The target is a DUF2442 domain-containing protein from Chitinophagaceae.

Target sequence: MNSVKEIKNKNQAINWVKDLSFNQLPKIENVAFIKDEIAFILNDGRVIYIPISWSKKLLKATISQRQNFKNNGIHVFWDDIDEIIGVKNILFGKELFL

Starting antibody Fv, numbered sequentially along each chain: VH: QVQLTESGPGLVAPSQSLSITCTVSGFSISYNDMHWVRQPPGKGLEWLVVILADGDTHYNSALKSRLSISKDNSKSQVFLKMNSLQTDDTAMYYCARMHVRYYWGQGTTLTVSS VL: DIELTQSPATLSVTPGDSVSLSCRASQSIYGFLHWYQQKSHESPRLLIKYGTVRDSGIPSRFSGSGSGTDFTLSINSVETEDFGMYFCQQSYKYPWTFGGGTKLEIK

The two are predicted to dock like this:
């Protein structure tokens, strides 16, 4: 069980997340769009909902564009609209790996 | 229509300084990291520097003391400066966006010769 | 700095052959490895991003595999337009680095 440390500022949180091994993180299995949110299905059994407004590009995208993505487990790529969302973004916040 | 266009002095004498400009259209450099990469004639690619969307920078370890990068978001321009030029700085210099959709300029040639 | 070692330095092949190009990282870069093609007097062209994801518009004969430290670019049935230089590049840690390149040449 990893110990929990008190994080006192944004720089400490960013560094800690950047140092996390990707092997210790769940992988993205699938993505679905539900109302104003993006549902990310993870291989550890969780489903994490993120507001579509995290990405102005996805917000403006058509249904067809939103469904046209590639997923390598670590990132989801929407090449046609020039957008990417990573597993660290999903788990720890949109600004950590933009 | 994304376009990255490098412009520079072409020919420079040793020991002088250089400034190369990348002019960007088709996306905002306020929201995108911008990179410089060079390639000496007949040789491989060498990553030089990045300026992040927020203005933070990271440099090639070997060249850090001679390089600086800056940008003007309103003009959509990225600037590379290099001091103490030597003949082995002769290369093609590219600006690039290396994220999601990758874009490279055509490059500009710098020749350092006496 | 993370060193990328490409091998072989040169591959001489006949059109129609299938080839594999190797890139080895000095430490794990997970999937943060990208492959470029560069023809004479041209800017680099992205082929594969993040180890395995083909860039839009890249022919299906190009594929990438591997993760961690060992990466492979495969070209199934080389065509005449495929001859040129191939570089790998990592984006896991700054400073970013390129491999030394593999030259794919005719016969």
């Amino acid at each position: 069980m990893n110990s929990v440390k008190e994080i006192k500022n944004k720089n400490q949180a960013i560094n800690w997340v950047k140092d996390l091994s990707f092997n210790q993180l769940p992988k993205i299995e699938n993505v679905a769009f539900i109302k104003d949110e993006i549902a990310f299905i993870l291989n550890d059994g969780r489903v994490i909902y993120i507001p579509i407004s995290w990405s102005k590009k996805l917000l403006k995208a058509t249904i067809s564009q939103r469904q046209n993505f590639k997923n390598n487990g670590i990132h989801v790529f929407w090449d046609d609209i020039d957008e990417i969302i990573g597993v660290k973004n999903i788990l720890f916040g949109k600004e950590l790996f933009l | 229509q994304v376009q990255l266009t490098e412009s520079g002095p072409g020919l420079v004498a040793p020991s002088q300084s250089l400034s190369i400009t990348c002019t960007v259209s088709g996306f905002s450099i306020s929201y995108n990291d911008m990179h410089w990469v060079r390639q000496p004639p007949g040789k491989g690619l060498e990553w030089l520097v990045v300026i992040l969307a927020d203005g933070d920078t990271h440099y090639n370890s070997a060249l850090k003391s001679r390089l600086s990068i800056s940008k003007d978001n309103s003009k959509s321009q990225v600037f590379l400066k290099m001091n103490s030029l030597q003949t082995d700085d002769t290369a093609m210099y590219y600006c690039a966006r290396m994220h999601v959709r990758y874009y490279w300029g055509q490059g500009t040639t710098l020749t350092v010769s006496s | 700095d993370i060193e990328l070692t490409q091998s072989p330095a040169t591959l001489s092949v006949t059109p129609g052959d299938s080839v594999s190009l190797s890139c080895r990282a000095s430490q794990s870069i997970y999937g943060f490895l990208h492959w470029y093609q560069q023809k004479s007097h041209e800017s680099p062209r992205l082929l594969i991003k993040y180890g395995t994801v083909r860039d839009s518009g890249i022919p299906s004969r190009f594929s990438g595999s591997g993760s961690g430290t060992d990466f492979t670019l495969s070209i199934n049935s080389v065509e005449t337009e495929d001859f040129g230089m191939y570089f790998c590049q990592q984006s896991y840690k700054y400073p970013w680095t390129f491999g030394g390149g593999t030259k794919l040449e005719i016969k």

All structures and binding effects described here come from computer prediction, and none has been measured in a laboratory.

The first mutant combines heavy-chain R101Y, in CDR-H3, with light-chain Y30H, in CDR-L1. Per the model, the pair probably impairs recognition of the target severely. In the starting design, heavy-chain R101 lies against the target's D79 and D82 and hydrogen-bonds to D82 through its backbone. Light-chain Y30 hydrogen-bonds to the target's S21 and rests on F22 and N23. The mutant cannot be placed on the target with confidence. Removing a positive charge beside aspartates and shrinking an aromatic side chain could each be costly, but their effects cannot be separated.

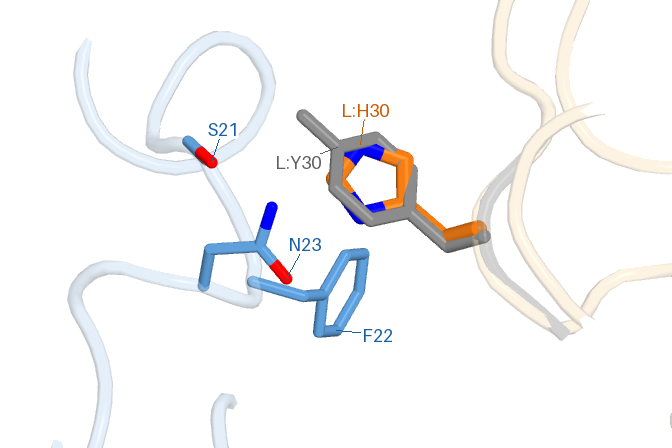
Light-chain Y30H, laid onto the earlier design's pose near target S21, F22 and N23, with the old side chain gray, the new one orange and target residues blue. In every panel, a dashed line is a polar contact in that particular model; the text goes by what most predictions agree on, which may be fewer bonds.

Light-chain Y50S, in CDR-L2, is predicted to bind far more weakly than the running best, which is still the starting design. The tyrosine covers H75, F77 and I84, a largely nonpolar patch on the target's strands. With serine, no reliable binding arrangement emerges, presumably because so small a side chain cannot replace the broad face of the ring.

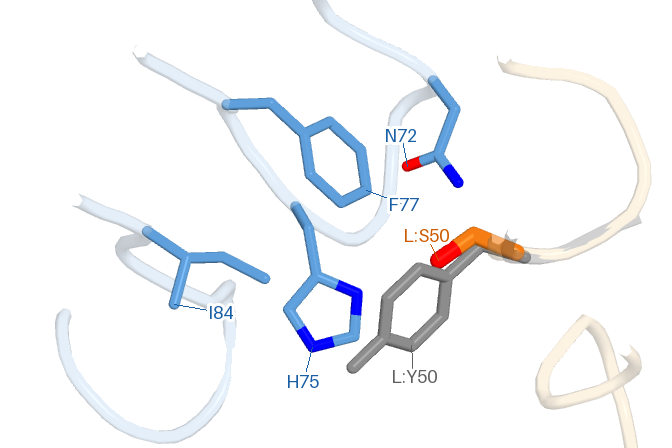
Light-chain Y50S, laid onto the earlier design's pose beside target N72, H75, F77 and I84.

By the model's reckoning, light-chain Y50S/R54S is a much weaker binder than the running best. Besides losing the ring, this mutant alters a CDR-L2 residue whose backbone hydrogen-bonds to the target's K70. Its placement is again uncertain. Since Y50S alone does the same, little can be learned about R54S except that it offers no rescue.

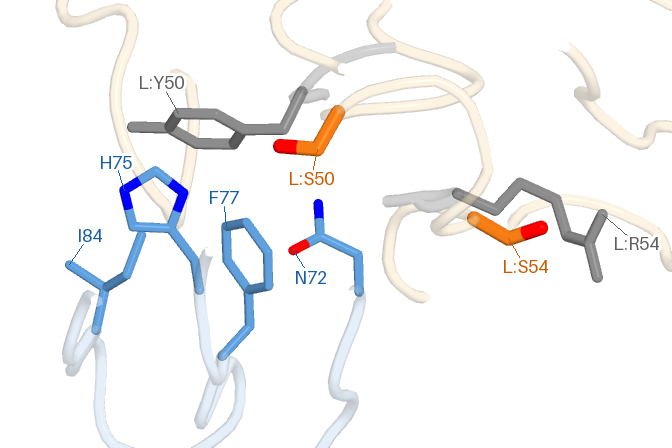
Light-chain Y50S/R54S, with target N72, H75, F77 and I84.

With heavy-chain R97T, in CDR-H3, predicted affinity sinks far below the running best. The arginine forms a salt bridge with the target's D82, although it also lies near the like charge of K57. The threonine mutant has no dependable pose. A likely reason is that threonine is too short to offer D82 a polar partner.

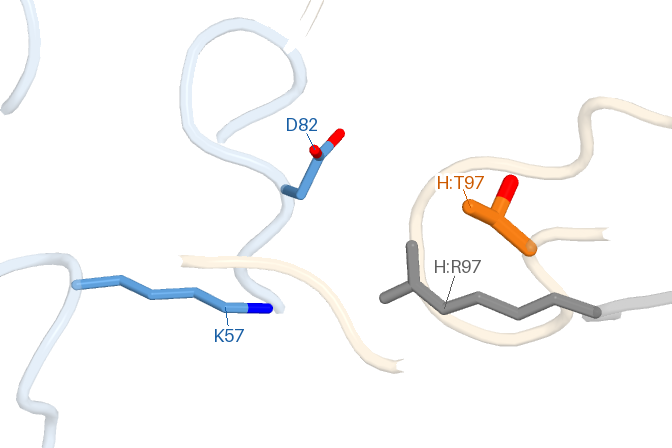
Heavy-chain R97T, with target K57 and D82.

Upon heavy-chain H99Y, also in CDR-H3, the complex is expected to form about as readily as before. Histidine and tyrosine both lean on the target's I84, so either ring seems adequate for this contact. The change is not kept.

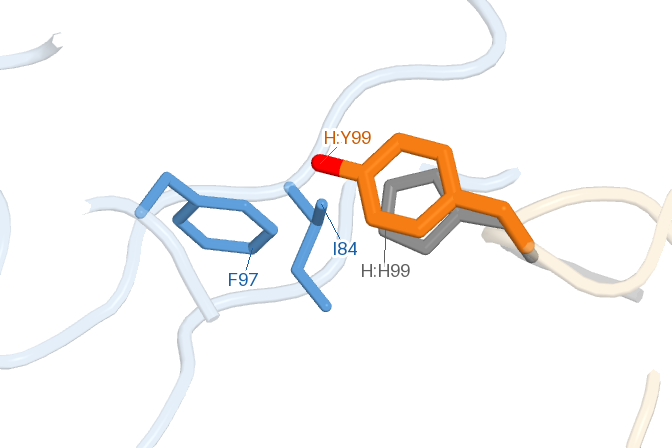
Heavy-chain H99Y, with the target's I84 and F97.

Grafting light-chain G31L onto the running best improves its predicted grip on the target. The glycine, in CDR-L1, makes no lasting contact, whereas leucine reaches I74 on a target loop. Light-chain Y50 also gains a hydrogen bond from its backbone to the target's N72. Leucine and isoleucine are well matched, and burying their nonpolar surfaces together plausibly accounts for the gain. This mutant becomes the running best.

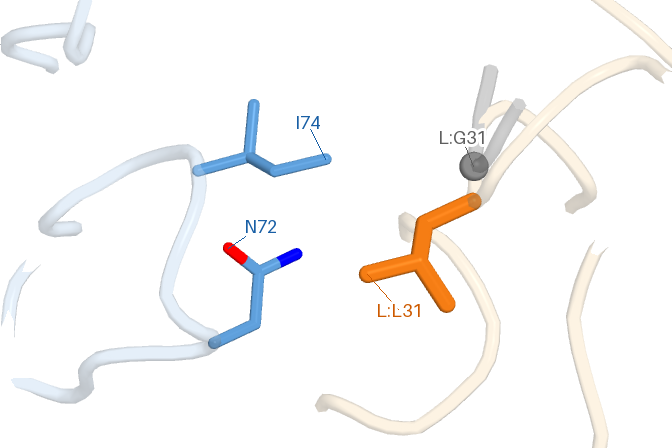
Light-chain G31L, with target N72 and I74.

The model suggests that heavy-chain R101S impairs recognition of the target. Serine keeps the backbone hydrogen bond to the target's D82 and adds one from its side chain, but gives up the arginine's packing against D79 and D82. The added bond apparently cannot replace a long, positively charged side chain on this acidic surface, and R101 stays.

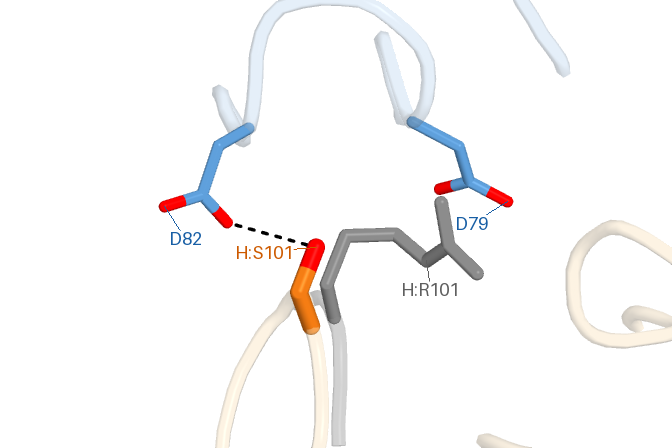
Heavy-chain R101S, with target D79 and D82.

Set against the running best, light-chain Y50L is computed to bind far more weakly. The tyrosine packs against the target's H75, F77 and I84, with its backbone bonded to N72, while the leucine mutant finds no convincing position. Hydrophobicity alone thus seems insufficient here. A branched side chain probably fits this patch less well than a flat ring.

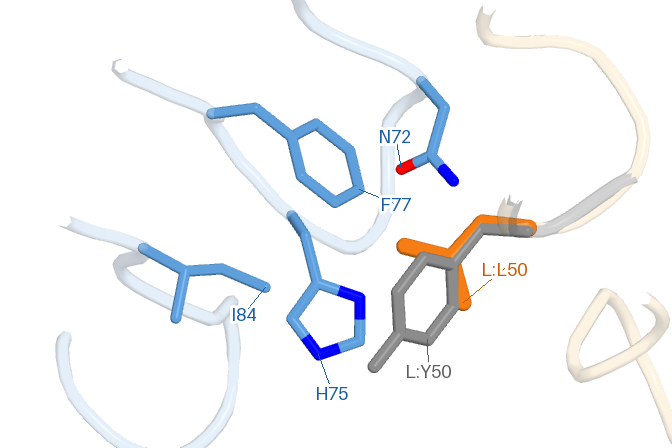
Light-chain Y50L, laid onto the earlier design's pose beside target N72, H75, F77 and I84.

In the model's estimate, heavy-chain R97Y is a stronger binder than the running best. The salt bridge to the target's D82 gives way to a hydrogen bond and packing against the same residue. Nearby, heavy-chain H99 now touches D82 and hydrogen-bonds to its backbone, and heavy-chain V100 reaches the target's D79, although light-chain Y30 loses touch with N23. Position 97 therefore need not be charged. Tyrosine seems to supply both reach and a polar tip while helping CDR-H3 settle around D82. R97Y joins light-chain G31L in the running best.

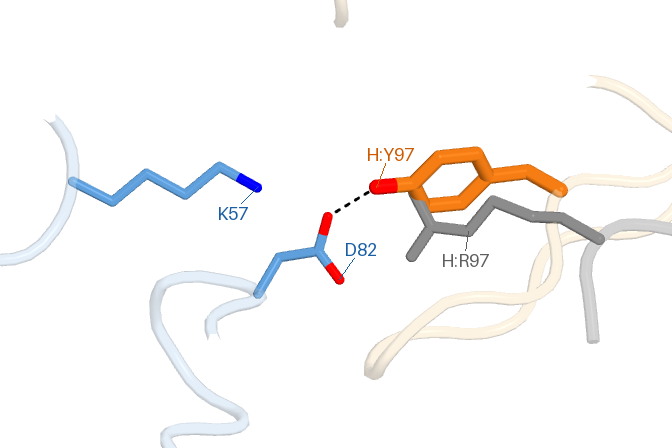
Heavy-chain R97Y, with target K57 and D82.

The predicted affinity of light-chain Y50R falls far below the running best. Where tyrosine sits on the target's H75, F77 and I84, arginine yields no trustworthy pose. It is large enough, but a flexible, charged side chain is probably a poor substitute for a ring on this mostly nonpolar surface.

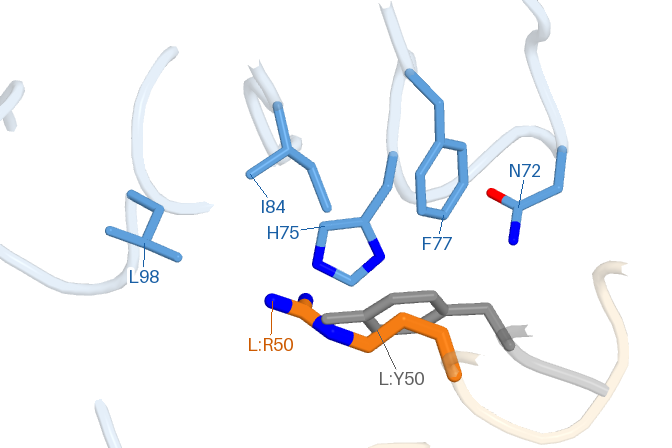
Light-chain Y50R, with target N72, H75, F77, I84 and L98.

With light-chain Y50W/S56Y, both in CDR-L2, the complex is predicted to form less readily. Tryptophan preserves the packing on the target's H75, F77 and I84. At light-chain position 56, however, serine's hydrogen bonds to the target's K70 and D79 disappear, and tyrosine only grazes D79. Heavy-chain R101 also loses its packing on D79, and light-chain V53 on N72. The retained contacts support the idea that light-chain position 50 suits an aromatic residue, but either the larger ring or the lost serine could cause the decline. Neither change is kept.

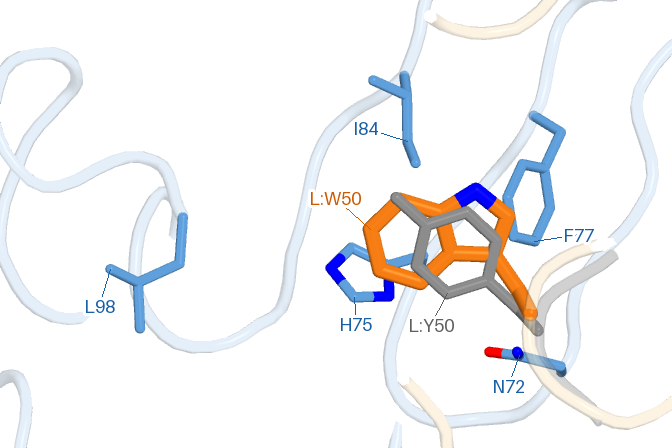
Light-chain Y50W, with target N72, H75, F77, I84 and L98.

Adding heavy-chain Y31K/R101K to the running best tightens its modelled hold on the target. Heavy-chain position 31, in CDR-H1, has no persistent contact before or after. K101 keeps the packing and backbone hydrogen bond to the target's D82, but shifts from D79 to D80, packing against that residue and hydrogen-bonding to its backbone. Light-chain Y30 also regains the target's N23. Lysine may fit this acidic loop better than arginine, though Y31K could contribute by adding positive charge at a distance. The pair is carried forward together, with neither change singled out.

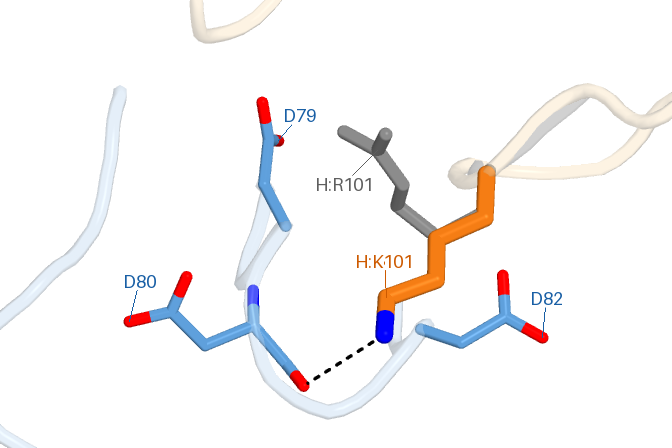
Heavy-chain R101K, with target D79, D80 and D82.

Per the model, heavy-chain K101R/Y102F, in CDR-H3, probably weakens recognition of the target. The restored arginine leaves the target's D80 to pack on D79 and hydrogen-bond to its backbone, while still holding D82. Heavy-chain position 102 makes no regular contact with either ring. Elsewhere, heavy-chain V100 gains the target's F77, light-chain L31 gains N72, and light-chain K49 no longer lies near the like charge of K70. These seemingly helpful shifts do not explain the decline. The result is consistent with a preference for lysine at 101, but Y102F prevents a clean comparison, and the running best stands.

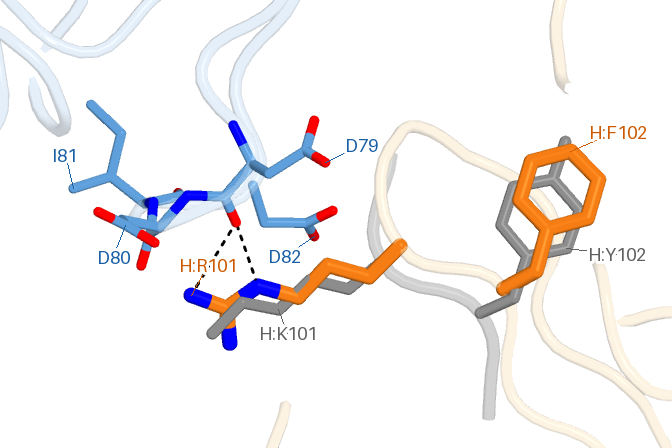
Heavy-chain K101R/Y102F, with target D79, D80, I81 and D82.

Compared with the running best, light-chain L31E/D55N is expected to bind much more weakly. Glutamate still touches the target's I74, and asparagine at CDR-L2 position 55 removes a negative charge near the target's D79. Yet the antibody shifts on the target, and heavy-chain H99 loses its hydrogen bonds to D82 and its packing on I84. Placing a charge against nonpolar I74 is a plausible cause, although a role for D55N cannot be excluded.

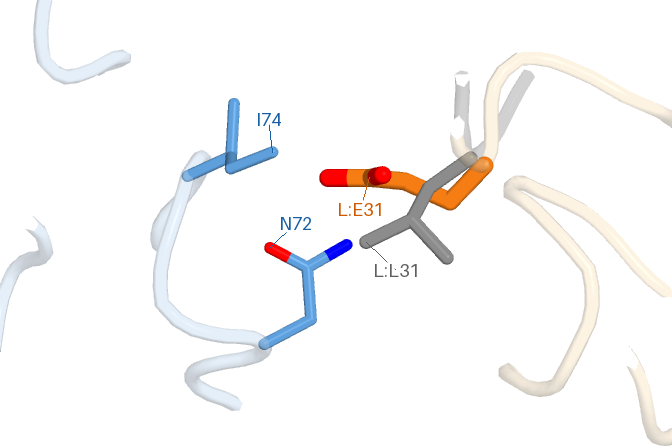
Light-chain L31E, with target N72 and I74.

By the model's reckoning, heavy-chain Y97W is a far weaker binder than the running best. Tryptophan packs against the target's D82 but lacks tyrosine's hydrogen bond to it. Heavy-chain H99 loses its bond to the D82 backbone, and heavy-chain K101 lets go of D80. New contacts with D79 from K101 and light-chain S56 do not compensate. The bulkier ring appears to disturb the fit of CDR-H3 as well as removing a polar contact.

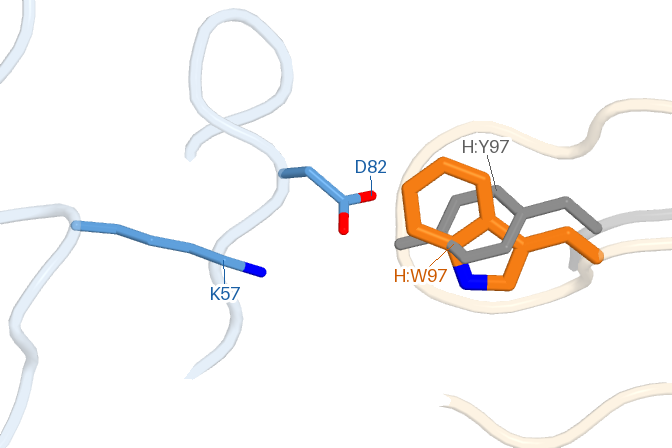
Heavy-chain Y97W, with target K57 and D82.

For heavy-chain Y97F, predicted affinity drops below the running best, though less steeply than with tryptophan. Phenylalanine keeps the packing on the target's D82 but cannot hydrogen-bond to it, and light-chain S56 loses its bond to the target's K70. Because the two side chains differ only by a hydroxyl, this comparison points to that group as part of tyrosine's advantage. Y97 stays.

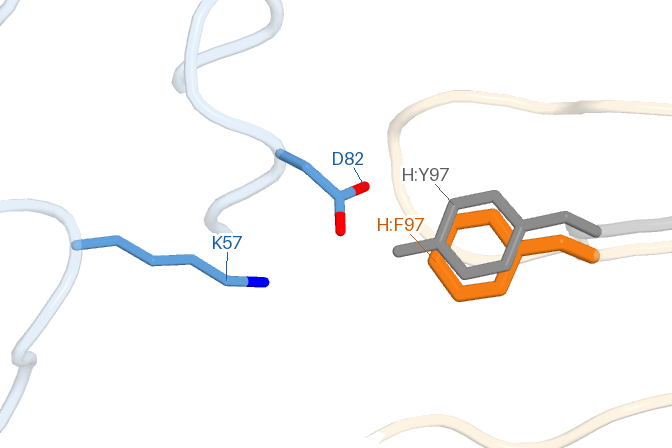
Heavy-chain Y97F, with target K57 and D82.

The best design overall carries heavy-chain Y31K/R97Y/R101K and light-chain G31L. It is predicted to bind far better than the starting design, and its interface is modelled with confidence.

Final sequence: VH: QVQLTESGPGLVAPSQSLSITCTVSGFSISKNDMHWVRQPPGKGLEWLVVILADGDTHYNSALKSRLSISKDNSKSQVFLKMNSLQTDDTAMYYCAYMHVKYYWGQGTTLTVSS VL: DIELTQSPATLSVTPGDSVSLSCRASQSIYLFLHWYQQKSHESPRLLIKYGTVRDSGIPSRFSGSGSGTDFTLSINSVETEDFGMYFCQQSYKYPWTFGGGTKLEIK

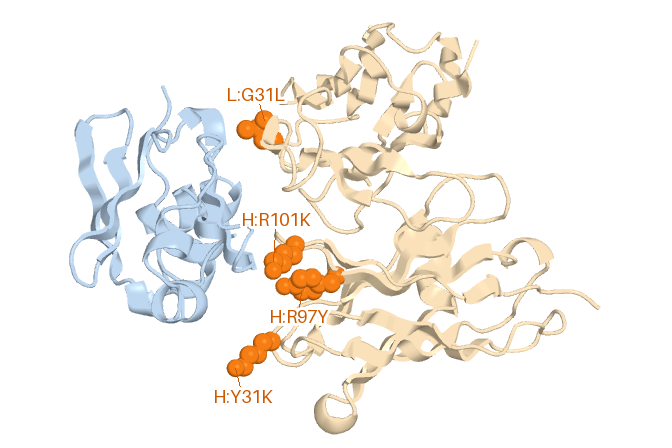
The whole final complex, with the target pale blue, the binder pale orange and side chains that differ from the start as orange spheres.

The predictions favor a binder that meets the target's acidic stretch, D79, D80 and D82, with CDR-H3. Heavy-chain position 97 does best with tyrosine, which both packs against D82 and hydrogen-bonds to it, while heavy-chain H99 and V100 bond to the same aspartate and cover I84. Heavy-chain position 101 appears to suit a long, positive side chain. Lysine is the leading choice, although it is compared with arginine only alongside other changes.

On the light chain, the predictions favor an aromatic ring at position 50, with tyrosine the best supported, over the target's H75, F77 and I84, and a nonpolar leucine at 31 against I74. Around these, light-chain Y30 and F32 rest on the target's F22, K49 pairs with D79, and S56 hydrogen-bonds to K70 and D79, though none of them is tested alone.

The predictions argue against serine, leucine or arginine at light-chain 50, threonine, tryptophan or phenylalanine at heavy-chain 97, and serine at heavy-chain 101. More tentatively, since the evidence comes from paired changes, they also discourage a negative charge at light-chain 31 and a bulky ring at light-chain 56.